The target was a Chitinophaga globin, possibly a single domain of it.

Target sequence: MAQKETRVITVVDQKITGLPRGTYALLELYCTDLDCDCRNVYINVINQAFDAPLATISYGWEELAFYKEWMGGDDEMLAEFKGPALTTFATQSQFAQRWLEILTDILNTDVAYVNRLQQHYQLVKTSIKDKQIKK

Starting nanobody, numbered sequentially along the chain: QVKLQESGGGLVQPGESLTLSCAVSVRLTDDTWYGWYRQAPGKQREMVASINTGGNTLYLDSVKGRFTVSRDNTKNTVKLQMNSLKPEDTAIYYCNARDRDGDEITIYWGQGTQVTVSS

All structures and mutation effects were inferred from computational predictions, not measured.

The first candidate, L58V+R100L+E104N, had a strongly negative predicted effect on binding. In the starting design, L58 in CDR2 packed against target T109, while in CDR3, E104 grazed target V8 and R100 formed a salt bridge with target D110 near the like-charged target R7. Leucine cannot form that bridge, but no reliable pose emerged to show which change mattered.

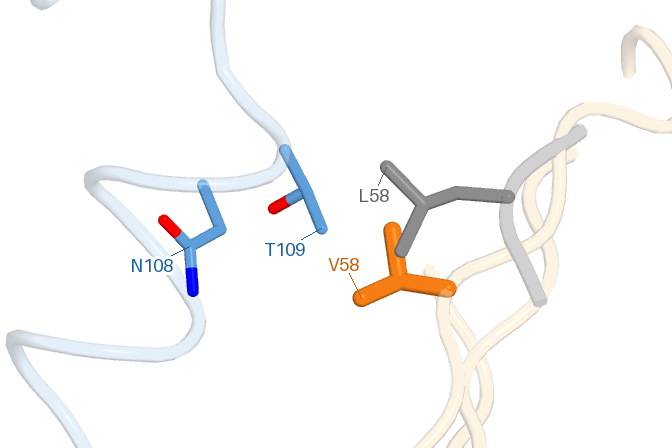
L58V near target N108 and T109, with the old side chain gray, the new one orange and target residues blue. Throughout, dashed lines are the polar contacts of just the one model drawn; the text goes by what most predictions agree on, which may be fewer bonds.

W33R+E104N+I107L was computed to be about equivalent to the starting design. In CDR1, R33 kept the tryptophan's packing against target T109 but lost that against D110. In CDR3, N104 packed on target V8 and hydrogen-bonded to T10, while L107 retained its contacts with target I9 and T10 and also reached I102. Elsewhere, binder R98 and W109 gained contacts, and binder M47 lost its packing on target D105. Gains and losses may have cancelled, and the mutations were not kept.

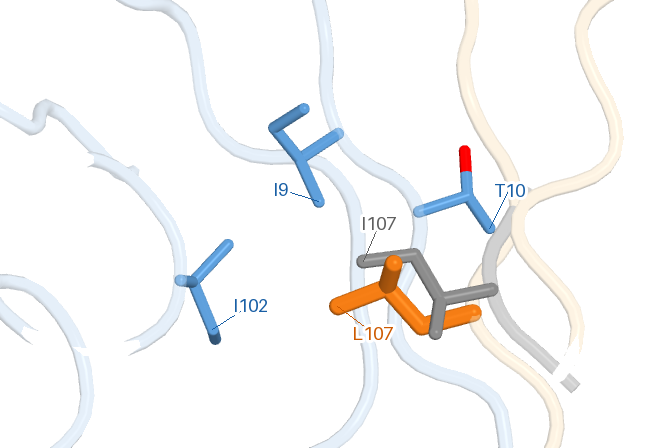
I107L beside target I9, T10 and I102.

In complex with the target, the W33R+G54D+E104N variant was predicted to be affinity-neutral. R33 again lost the contact with target D110, but here it hydrogen-bonded to the backbone of target T109. N104 again engaged target V8 and T10, and binder M47 again left target D105. CDR2 position 54 made no steady contact as either glycine or aspartate. The starting sequence remained the working design.

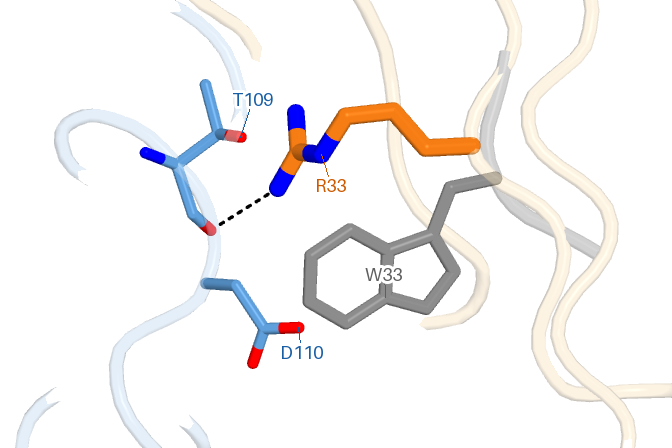
W33R beside target T109 and D110.

With S50Y+D103E+Y108W, predicted binding deteriorated sharply, and the complex could not be modelled with confidence. D103 in CDR3 had packed against target E5 and T6, made backbone hydrogen bonds with R7 and V8, and formed a salt bridge with R116. Glutamate keeps the charge, but its extra length may have upset this geometry. Alternatively, the larger rings may have crowded the interface where binder S50 had grazed target T109 and binder Y108 had packed on target V12.

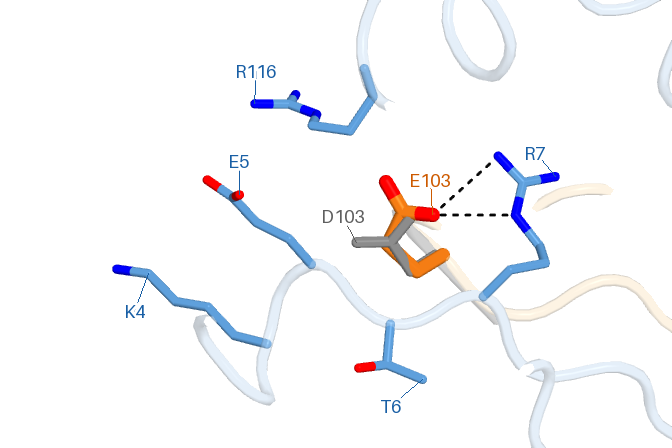
D103E among target K4, E5, T6, R7 and R116.

Altering the binder by S50L+L58T+I107V greatly loosened its predicted grip and left no dependable pose. Binder I107 had packed on target I9 and paired with the backbone of T10, and the shorter valine may have covered I9 less well. The CDR2 mutations added bulk at position 50 and polarity at 58, both beside target T109, so any of the changes could have contributed.

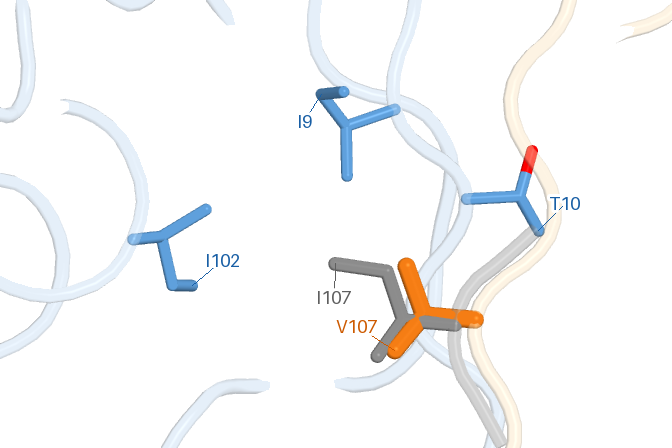
I107V laid onto the earlier design's pose, with target I9, T10 and I102.

If L58F+D103E+I107V was introduced, the binder was expected to bind far worse. The pose was again unresolved. Phenylalanine brought a rigid ring to the position that had packed on target T109, and the other mutations affected contacts with target R116 and I9. D103E and I107V had each appeared in an earlier unfavorable candidate, which cast suspicion on both without isolating either.

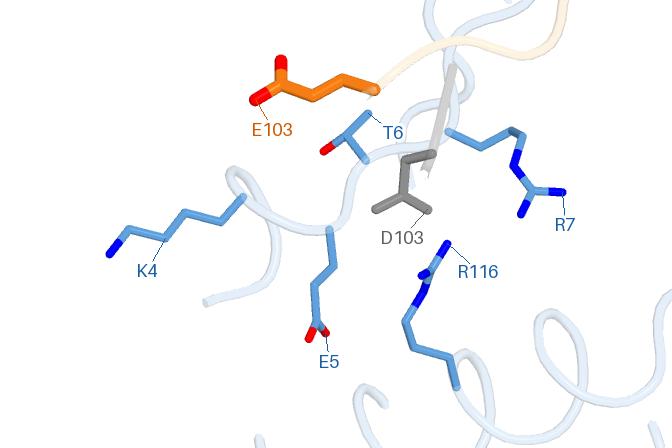
D103E laid onto the earlier design's pose, with target E5, T6, R7 and R116.

The predicted effect of W33R+N52D+E104N on binding was positive, and this candidate became the working design. R33 packed on target T109 and hydrogen-bonded to its backbone, giving up D110. N104 packed on target V8 and hydrogen-bonded to T10, whose hydroxyl suits a small neutral amide. Binder R98 gained packing on target I106, while binder M47 lost target D105. The candidate differed from the neutral W33R+G54D+E104N only in which CDR2 position became aspartate. Because position 52 made no steady contact before or after, its advantage was probably indirect, perhaps through loop shape or charge.

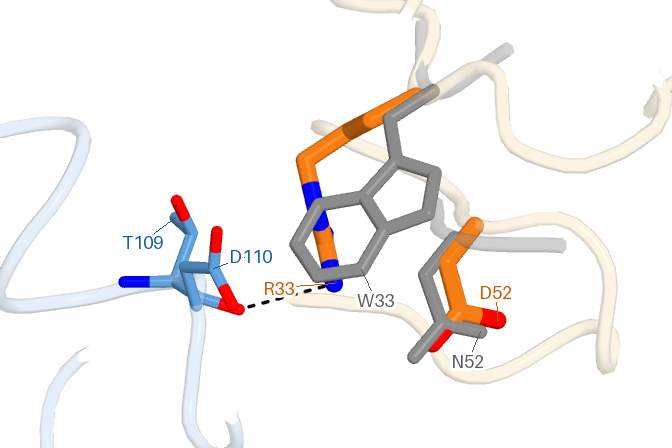
W33R and N52D, shown with target T109 and D110.

Against the new working design, D103L+N104S+T106W was computed to be far worse, with no trustworthy pose. All three positions lay in the CDR3 stretch running along the target's V8–T10 strand. Leucine removed the charge that had paired with target R116, serine shortened the side chain that had reached target V8 and T10, and tryptophan may have been too bulky where threonine had packed on T10.

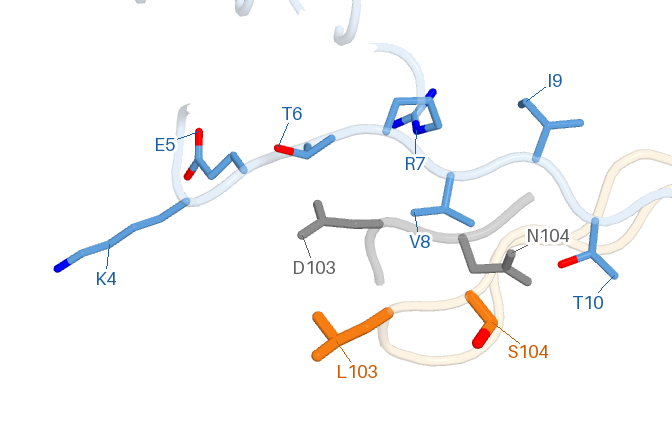
D103L and N104S laid onto the earlier design's pose, with target residues K4 to T10.

The D103M+I105W+T106N variant was predicted to reduce affinity severely and could not be placed reliably. Binder I105 had packed on target R7 and I9 while its backbone bonded to V8 and T10, as in a β-sheet. Isoleucine and threonine are β-branched and favor strands, so replacing both may have weakened this pairing. Methionine also ruled out the salt bridge to target R116.

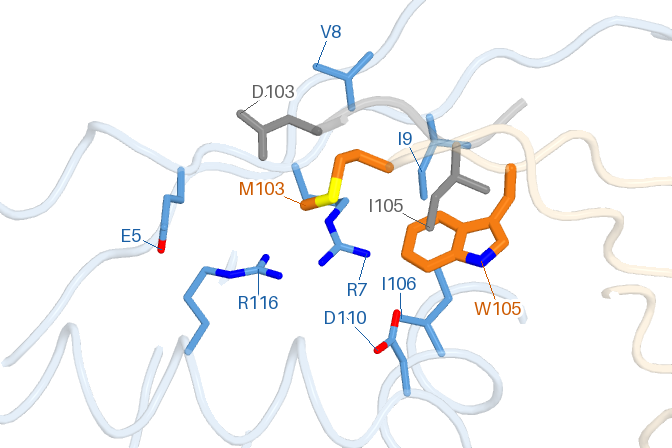
I105W and D103M near target R7, V8, I9 and R116.

For S50W+I105R+Y108P, modelled binding fell steeply and no clear pose remained. Arginine put a positive charge where isoleucine had packed against target R7 and hydrophobic I9. Proline removed the ring that had rested on target V12, and tryptophan added considerable bulk near target T109. Each was a plausible cause.

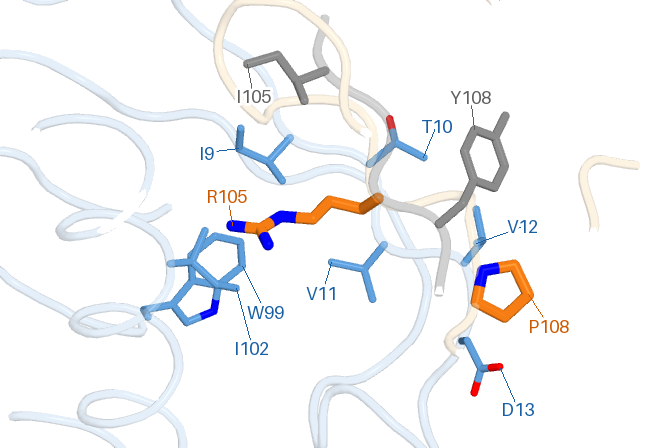
I105R and Y108P laid onto the earlier design's pose, with target I9, T10 and V12.

The mutations L58I+I107L+Y108R left the predicted hold on the target much weaker, and the binding mode uncertain. I107L had been tolerated in an earlier candidate. Suspicion therefore fell more on the charged arginine replacing tyrosine against nonpolar target V12, or on the altered branching at binder position 58 beside target T109.

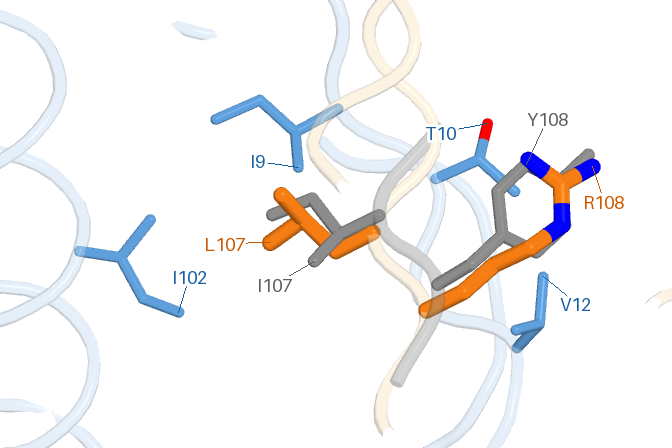
I107L and Y108R beside target I9, T10, V12 and I102.

With R98S+R100Y+I107V in place, the binder was expected to bind much more poorly. No convincing complex was obtained. R98 in CDR3 had packed on target I106 and hydrogen-bonded to T109, contacts probably beyond the reach of serine. R100Y removed the salt bridge to target D110, and I107V again shortened the side chain against target I9.

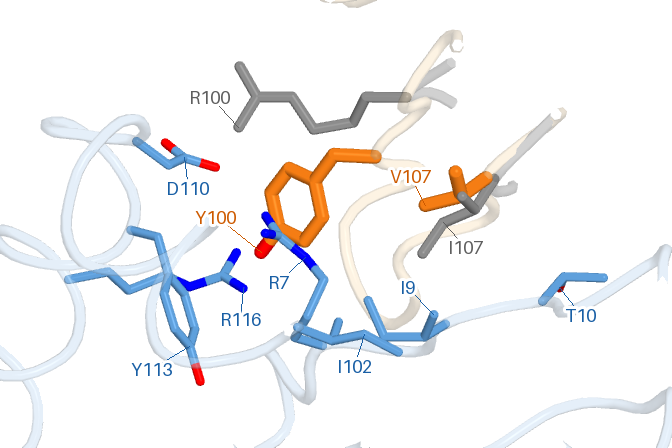
I107V and R100Y laid onto the earlier design's pose, with target R7, I9, I102 and D110.

N104L+T106S+Y108F had a large negative effect on predicted binding, leaving the pose undetermined. Leucine could not reproduce the asparagine's side-chain hydrogen bonding near target T10. Serine lacked the threonine methyl group that may have packed on T10, and phenylalanine removed a hydroxyl near target V12. Even these modest changes were apparently too much in combination.

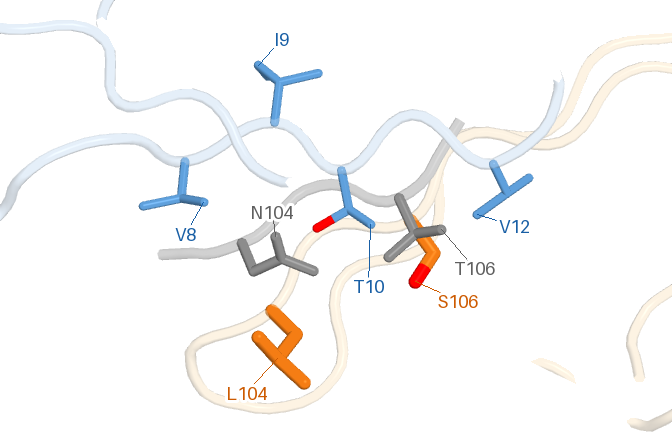
N104L and T106S laid onto the earlier design's pose, with target V8, I9, T10 and V12.

D103S+I105P+T106P was computed to be far inferior to the working design and gave no credible pose. Proline has no backbone NH to donate, so at binder position 105 it could not sustain the full pairing with target V8 and T10. Consecutive prolines probably distorted the strand, and serine gave up the salt bridge to target R116.

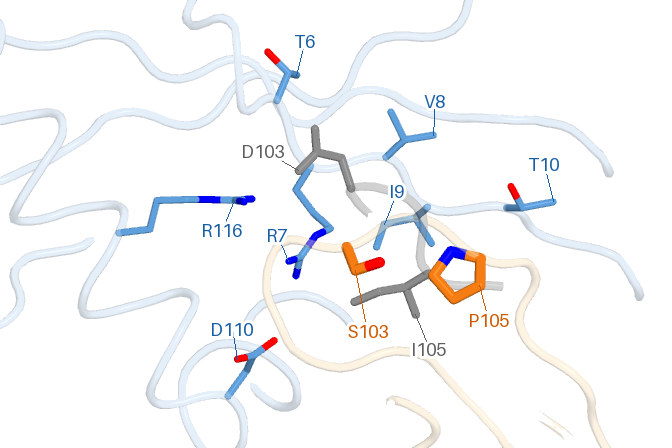
D103S and I105P laid onto the earlier design's pose, with target R7, V8, I9, T10 and R116.

The R100K+D103I+Y108M variant was predicted to lower affinity substantially, although its contacts could be traced. K100 preserved both the salt bridge to target D110 and the proximity to R7. I103 kept the backbone bonds to target R7 and V8 but lost T6 and the R116 salt bridge, and M108 only brushed target V12. Binder R33, M47 and N104 also lost contacts, while R98 gained a hydrogen bond to the backbone of target D105. Backbone pairing thus appeared insufficient without the surrounding side-chain contacts.

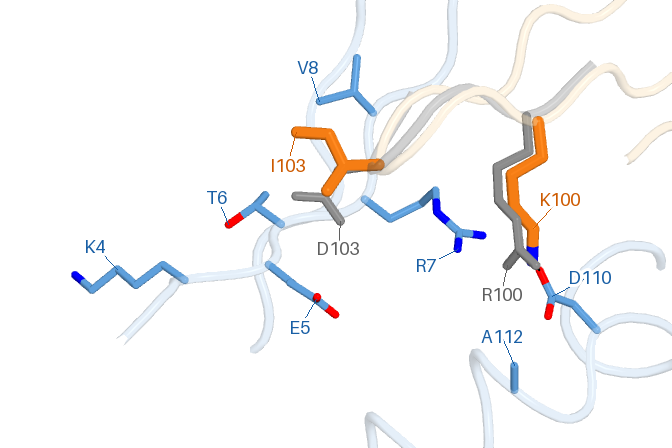
D103I and R100K near target E5, T6, R7, V8 and D110.

With T53S+L58V+R100L, predicted binding improved, and the mutations were carried forward. CDR2 position 53 made no steady contact with either side chain, V58 kept the packing on target T109, and binder M47 regained target D105. L100 lost the salt bridge to target D110 but only grazed R7, so relief of charge repulsion may have compensated. L58V and R100L had also appeared in the strongly unfavorable first candidate, which lacked W33R, N52D and T53S. Their effect evidently depended on that background, for reasons the contacts did not reveal.

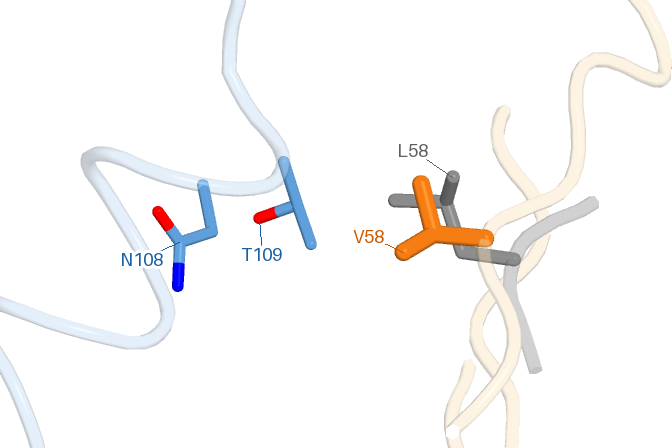
L58V beside target N108 and T109.

This candidate was the best overall, carrying W33R+N52D+T53S+L58V+R100L+E104N. It was predicted to bind far better than the starting design, with moderate confidence in the modelled interface.

Final sequence: QVKLQESGGGLVQPGESLTLSCAVSVRLTDDTRYGWYRQAPGKQREMVASIDSGGNTVYLDSVKGRFTVSRDNTKNTVKLQMNSLKPEDTAIYYCNARDLDGDNITIYWGQGTQVTVSS

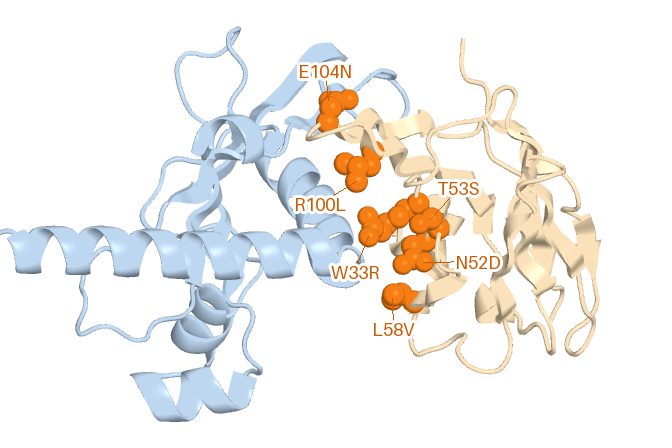
The final complex, with the target pale blue, the binder pale orange and side chains differing from the start as orange spheres.

Overall, the predictions favored a CDR3 strand paired with target V8–T10. Along it, they favored aspartate at binder position 103 for target R116, asparagine at 104 for V8 and T10, isoleucine at 105 and 107 against I9, threonine at 106 against T10, and tyrosine at 108 against V12. Leucine was also tolerated at 107 in one background. Binder R98, Y37, M47 and a medium-sized aliphatic residue at 58 covered the target helix from D105 to T109, while framework R45 and W109 held target I16. The salt bridge from binder position 100 was dispensable in the best design.

Since mutations were always combined, individual preferences remained inferences. The predictions argued against replacing binder D103, R98 or Y108, enlarging S50, shortening I107 to valine, or placing proline, bulky rings or positive charge at binder positions 105 and 106.